The target is a flavin reductase family protein.

Target sequence: MSKEEFMKIISPRQVVLVTTRAFVNGKEIDNIIPVAWHSPLSFDPEMYGIVIGKTRYSCELIRKAGSFVINFISAEYKDDVLFCGTHSGRDVDKFTETRFEKENAEAIDCTRIKQALGFLECEVVNELDVGDHVLFIGKVVNEGFKAEGKRLFHLGGDKFAIC

Starting binder: NEDVKRAAEELIRRVEGDESLNEVEKDDRKASPEDAKRFKELLREAEEAFDALTGDDERSRELRRQLAKQMQRLRKWLRRSER

The two are predicted to dock like this:
């Protein structure tokens, strides 16, 4: 099965934006990464998993931060989401280059996206190396539901759906 | 490196046992200026210990995760105290 066929059979997948805040070389870094590989893991305690490539800047940042926020974003922000996915936080400040505005998380030292439809504030309680990715297991320590909206779904390659 | 691992373990215990930081989680109060200065130093030490743990073994990964948890606690408290 080709990589293209693999991506087709495992799709569609909702794209969420993961934010994290870490200190690197004495500088505070707030970063955003779109993630399609994520899942609820447990109801009691409430846990959520995200899968991040080992070479991504966000992987380094989440390991160091010990926390992250999952932001559920309206499909109307598709272009901003794509910008976040095609640029590294090593090179640009993604908040200044997109319509996303910062707000402070309540339960952890992390940023949230003000425009999110909802959010999960997570403390990392474990991580697993899974080949070329890391599975971060987050305990949900705060959450919010702000609004309903259509979501962006990745279909493989550069293709997306709205539902 | 066992010396790096022992230093990380000792620092983790020092932060876990810090009474002022533990009271943050209980009472949601501001640190004194003296405690805030000490928390900043603990945070710096924890970041150095984290960066010094370069191994891929299970113990190094676990120690980095524990340090990150303590650093998150320190950052949260410091940020609240700056407001």

All structures and binding effects described here are predicted by computation, and none has been measured.

## Mutant 1: positions 65 and 75

With aspartate in place of the binder's Arg65 and tryptophan in place of its Arg75, this mutant comes out far behind the starting design in the prediction. Both arginines sit on helix 4. Arg65 hydrogen-bonds to the backbone of target Val125, and Arg75 forms a salt bridge with target Asp109. A short acid is a poor substitute for a long hydrogen-bond donor, but no reliable binding mode emerges to show which edit matters.

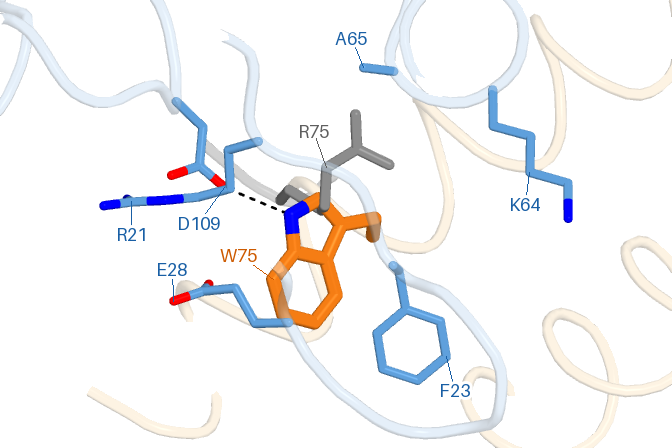
Tryptophan in place of Arg75 near target Phe23 and Asp109, with the old side chain gray, the new one orange and target residues blue. Dashes in these pictures mark polar contacts in a single prediction; the discussion ignores those that don't recur across predictions.

## Mutant 2: positions 51 and 65

Leucine in place of Asp51 and glutamate in place of Arg65 make binding far less likely, by the model. The complex is left uncertain. Leucine cannot keep the salt bridge from helix 3 to target Lys64, and glutamate, like aspartate, cannot replace arginine as a donor to the target backbone.

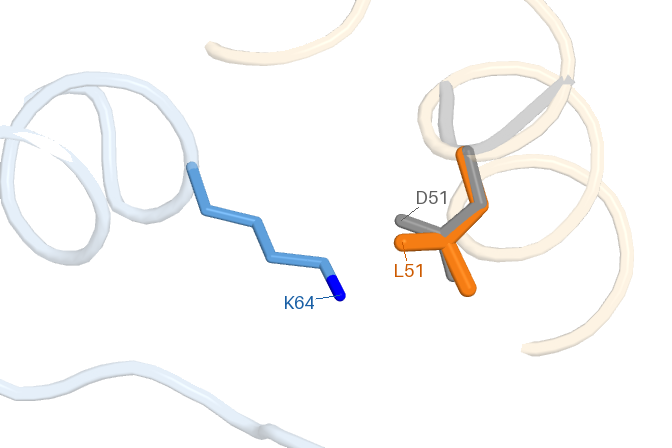
Leucine in place of Asp51 beside target Lys64, overlaid on the earlier pose.

## Mutant 3: positions 75 and 76

Methionine in place of Arg75 and leucine in place of Lys76 put this mutant far ahead in the prediction, and it becomes the best design so far. Met75 gives up a salt bridge and a backbone hydrogen bond, but lies against target Arg21 as well as Phe23 and Asp109. Leu76 trades a backbone hydrogen bond for wider contact along target Ala107, Ile108 and Asp109. The binder's Glu47 also gains contacts with target Val24 and Gly26. Nonpolar packing seems to suit this patch, though the two edits cannot be credited separately.

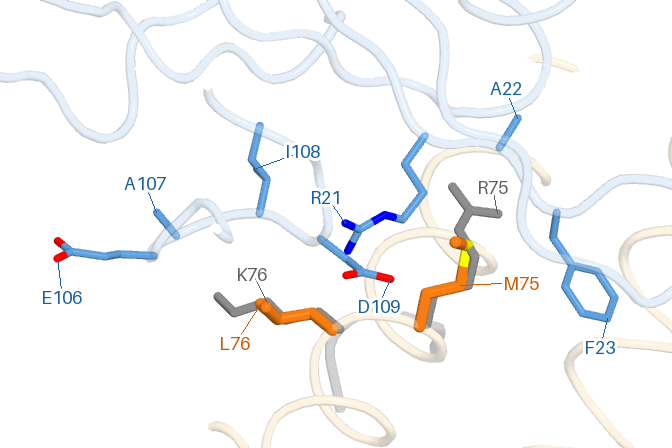
Methionine and leucine in place of Arg75 and Lys76, with target Arg21, Phe23 and Ala107 to Asp109.

## Mutant 4: positions 50 and 75

Valine in place of Phe50 and glutamate in place of Met75 fall far behind the best design so far in the prediction. With no dependable structure, the reasons are conjecture. Valine may be too short to reach target Arg63 and Lys64 as the ring does, and glutamate brings negative charge toward target Asp109.

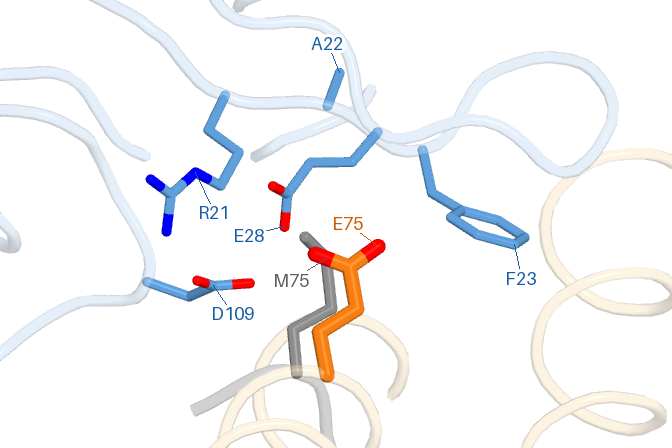
Glutamate in place of Met75, with target Arg21, Phe23, Glu28 and Asp109.

## Mutant 5: positions 47 and 50

A mutant with alanine in place of Glu47 and tyrosine in place of Phe50 is less likely to bind, by the model. From helix 3, Glu47 pairs with target Lys64 and hydrogen-bonds to the loop backbone at Asn25 and Gly26. Alanine keeps only a contact with target Phe23, while Tyr50 retains target Lys64 but loses Arg63. The missing polar network is the likelier cost.

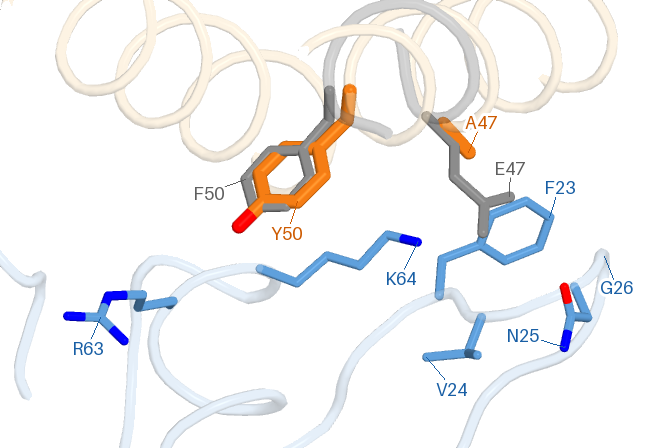
Alanine and tyrosine in place of Glu47 and Phe50, with target Phe23 to Gly26, Arg63 and Lys64.

## Mutant 6: positions 47 and 75

Glutamine in place of Glu47, with arginine in place of Met75, comes out behind in the prediction. Although shaped like glutamate, the neutral Gln47 holds no lasting contact, which suggests that the charge matters. Arg75 touches target Phe23 and Asp109 but not Arg21, and the salt bridge from the binder's Asp51 to target Lys64 also disappears.

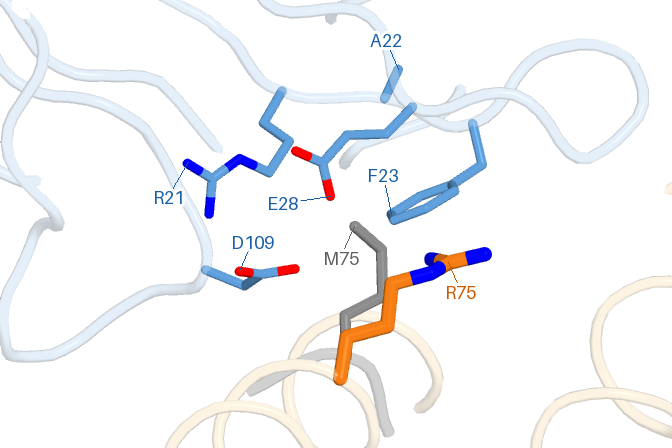
Arginine in place of Met75, with target Arg21, Phe23 and Asp109.

## Mutant 7: positions 43 and 75

Aspartate in place of Leu43 and tyrosine in place of Met75 leave the mutant far less likely to bind, by the model. Leu43, on helix 3, and Met75 both rest on target Phe23. An acid is a poor partner for that ring, and tyrosine may be too rigid to fit, but the model finds no convincing arrangement to check.

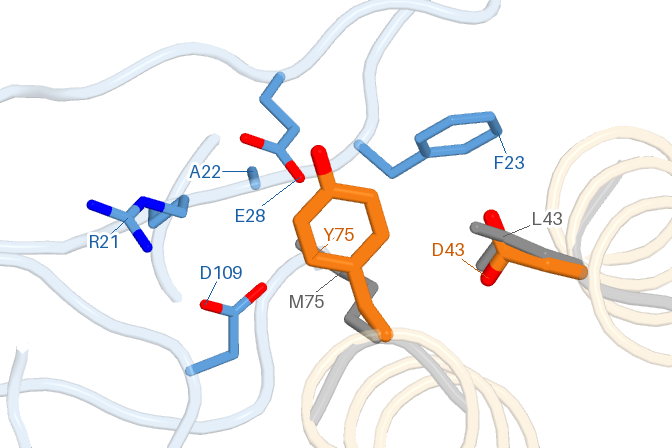
Tyrosine in place of Met75 and aspartate in place of Leu43 near target Phe23, overlaid on the earlier pose.

## Mutant 8: positions 43 and 75

With lysine in place of Leu43 and valine in place of Met75, the prediction puts the mutant far behind. Its placement is unresolved. Lysine brings charge to a nonpolar contact, and the short, branched valine probably cannot span target Arg21, Phe23 and Asp109.

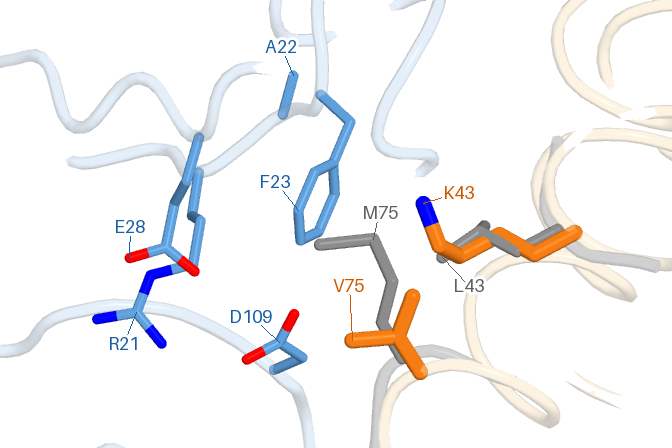
Valine in place of Met75 and lysine in place of Leu43, with target Arg21, Phe23 and Asp109.

## Mutant 9: positions 43 and 76

Tryptophan in place of Leu43 and histidine in place of Leu76 come out far behind in the prediction. Trp43 extends beyond target Phe23 to Asn25 and Gly26, while the binder's Glu47 loses contacts in that region, perhaps crowded out. His76 makes none of leucine's contacts with target Ala107 to Asp109. New contacts from the binder's Arg61 to target Glu127 apparently do not compensate.

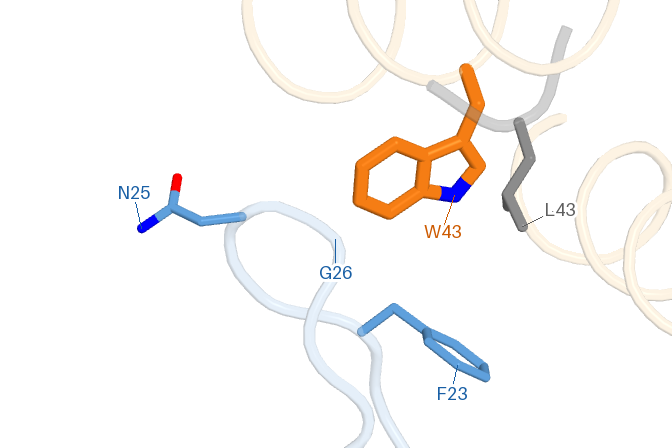
Tryptophan in place of Leu43, with target Phe23, Asn25 and Gly26.

## Mutant 10: positions 44 and 76

By the model, lysine in place of Arg44 and valine in place of Leu76 make binding less likely. On helix 3, Lys44 only grazes target Phe23, where arginine rests against it. Val76 keeps target Asp109 but loses Ala107 and Ile108. Both smaller side chains seem to lack the reach.

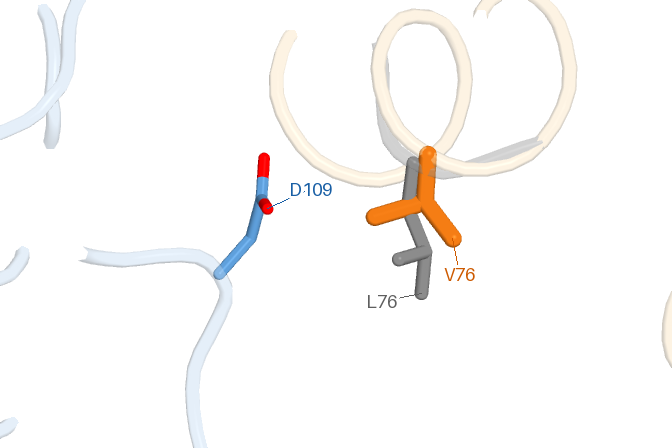
Valine in place of Leu76 beside target Asp109, with the old binder overlaid on the new pose.

## Mutant 11: positions 43 and 68

Glutamate in place of both Leu43 and Ala68 sets the mutant far behind in the prediction. No trustworthy complex results. Ala68, on helix 4, lightly brushes target Arg63 to Gly66, where a larger residue may not fit, and Glu43 again offers charge to target Phe23.

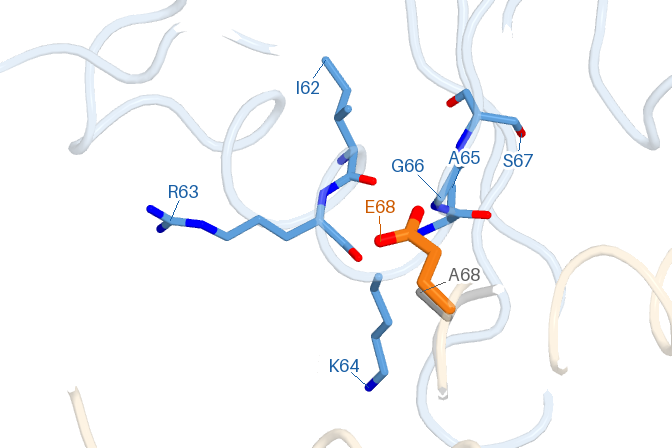
Glutamate in place of Ala68 near target Arg63 to Gly66, overlaid on the earlier pose.

## Mutant 12: positions 43 and 47

This mutant, with methionine in place of Leu43 and tyrosine in place of Glu47, is far less likely to bind, by the model. Methionine is the milder edit, so suspicion falls on tyrosine, which cannot form the salt bridge to target Lys64. The structure is too uncertain to confirm this.

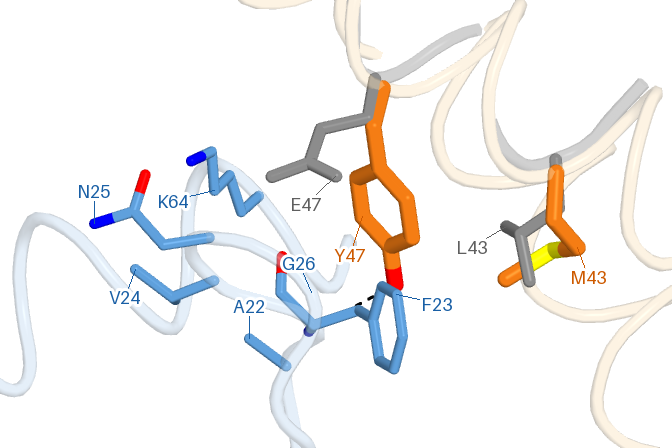
Tyrosine in place of Glu47 and methionine in place of Leu43, with target Phe23 to Gly26 and Lys64.

## Mutant 13: positions 50 and 72

Tyrosine in place of Phe50 and asparagine in place of Gln72 come out ahead in the prediction, and both are carried into the best design so far. On helix 4, the shorter Asn72 keeps glutamine's hydrogen bonds to target Ser67 and the Asp109 backbone, but drops Ile108. Tyr50 loses target Arg63, and the binder's Met75 gains target Glu28. These contacts do not clearly explain the gain, though a less flexible amide may hold the same bonds at lower cost.

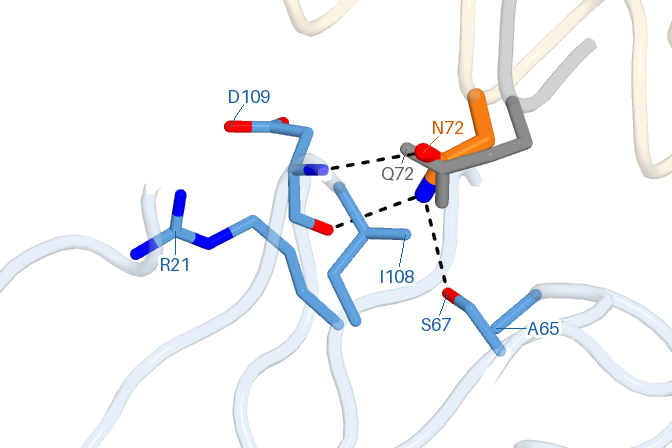
Asparagine in place of Gln72, with target Ser67, Ile108 and Asp109.

## Mutant 14: positions 68 and 76

Asparagine in place of Ala68 and tyrosine in place of Leu76 make the mutant far less likely to bind, by the model. It has no well-defined position on the target. Both edits add bulk, which might crowd target Arg63 to Gly66 or spoil the fit against Ile108.

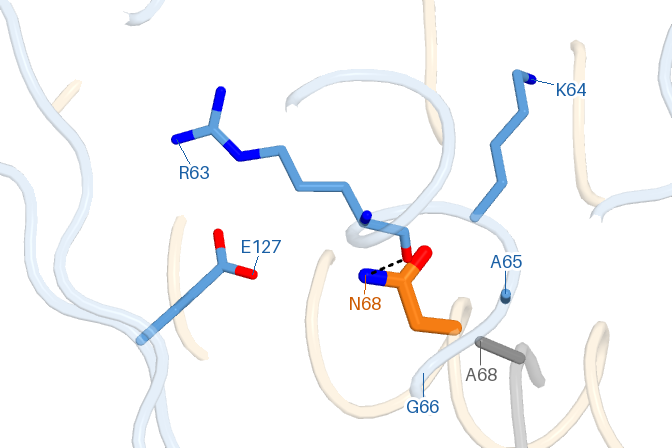
Asparagine in place of Ala68, with target Arg63 to Gly66.

## Mutant 15: positions 50 and 83

With phenylalanine in place of Tyr50 and glutamine in place of Arg83, the mutant comes out about level in the prediction, and neither edit is kept. Phe50 regains target Arg63, while the binder's terminal residue 83 stays free of lasting contacts. Either ring therefore seems to serve, pointing to Asn72 as the source of the gain in mutant 13.

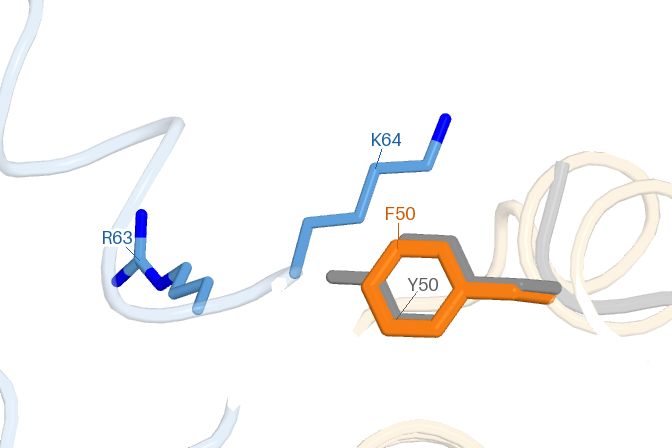
Phenylalanine in place of Tyr50, with target Arg63 and Lys64.

## Mutant 16: positions 72 and 76

Histidine in place of Asn72 and tyrosine in place of Leu76 land far behind in the prediction. His72 hydrogen-bonds to target Asp109 and the Ala65 backbone but loses Ser67. Tyr76, like histidine there earlier, fails to settle against the target. The binder's Arg65 also loses its bond to target Val125, suggesting that helix 4 shifts.

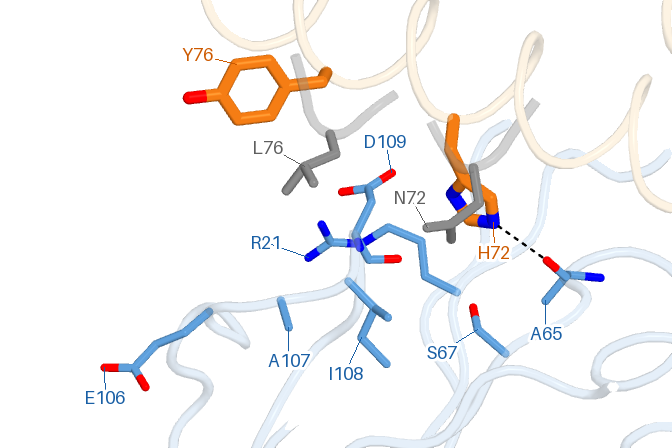
Histidine and tyrosine in place of Asn72 and Leu76, with target Ala65, Ser67, Ile108 and Asp109.

## What the target favors

Mutant 13 is the best overall, far ahead of the start in the prediction and with a confidently modelled interface. It carries Tyr50, Asn72, Met75 and Leu76.

Final binder: NEDVKRAAEELIRRVEGDESLNEVEKDDRKASPEDAKRFKELLREAEEAYDALTGDDERSRELRRQLAKQMNRLMLWLRRSER

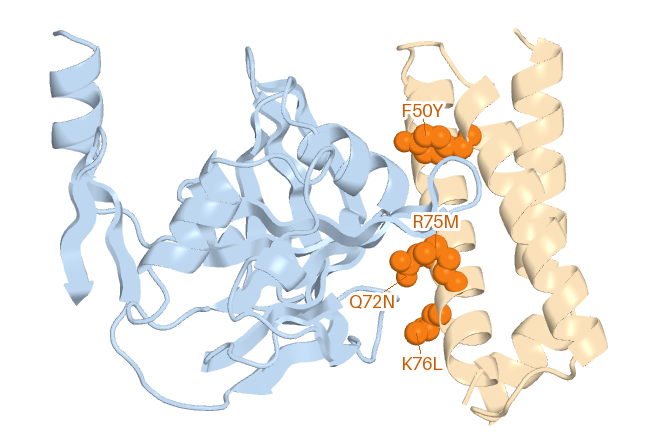
The final complex, with the target pale blue, the binder pale orange and side chains that differ from the start as orange spheres.

On helix 4, the predictions favor flexible, nonpolar methionine at 75 against target Arg21 and Phe23, leucine at 76 against target Ile108, and a short amide at 72 bonding to target Ser67 and Asp109. The design also retains Arg65, bonded to the backbone of target Val125, and the untested Arg79, paired with target Glu28 and Asp109.

On helix 3, they favor leucine at 43 against target Phe23, and glutamate at 47 to link the target's Asn25 and Gly26 with its Lys64. That lysine also meets Asp51 and an aromatic ring at 50.

Because edits come in pairs, the cautions are inferences. The predictions disfavor charge or extra bulk at 43, losing the acid at 47 or 51, an acid at 65, enlarging Ala68, and swapping Met75 or Leu76 for rings, shorter side chains or charged ones.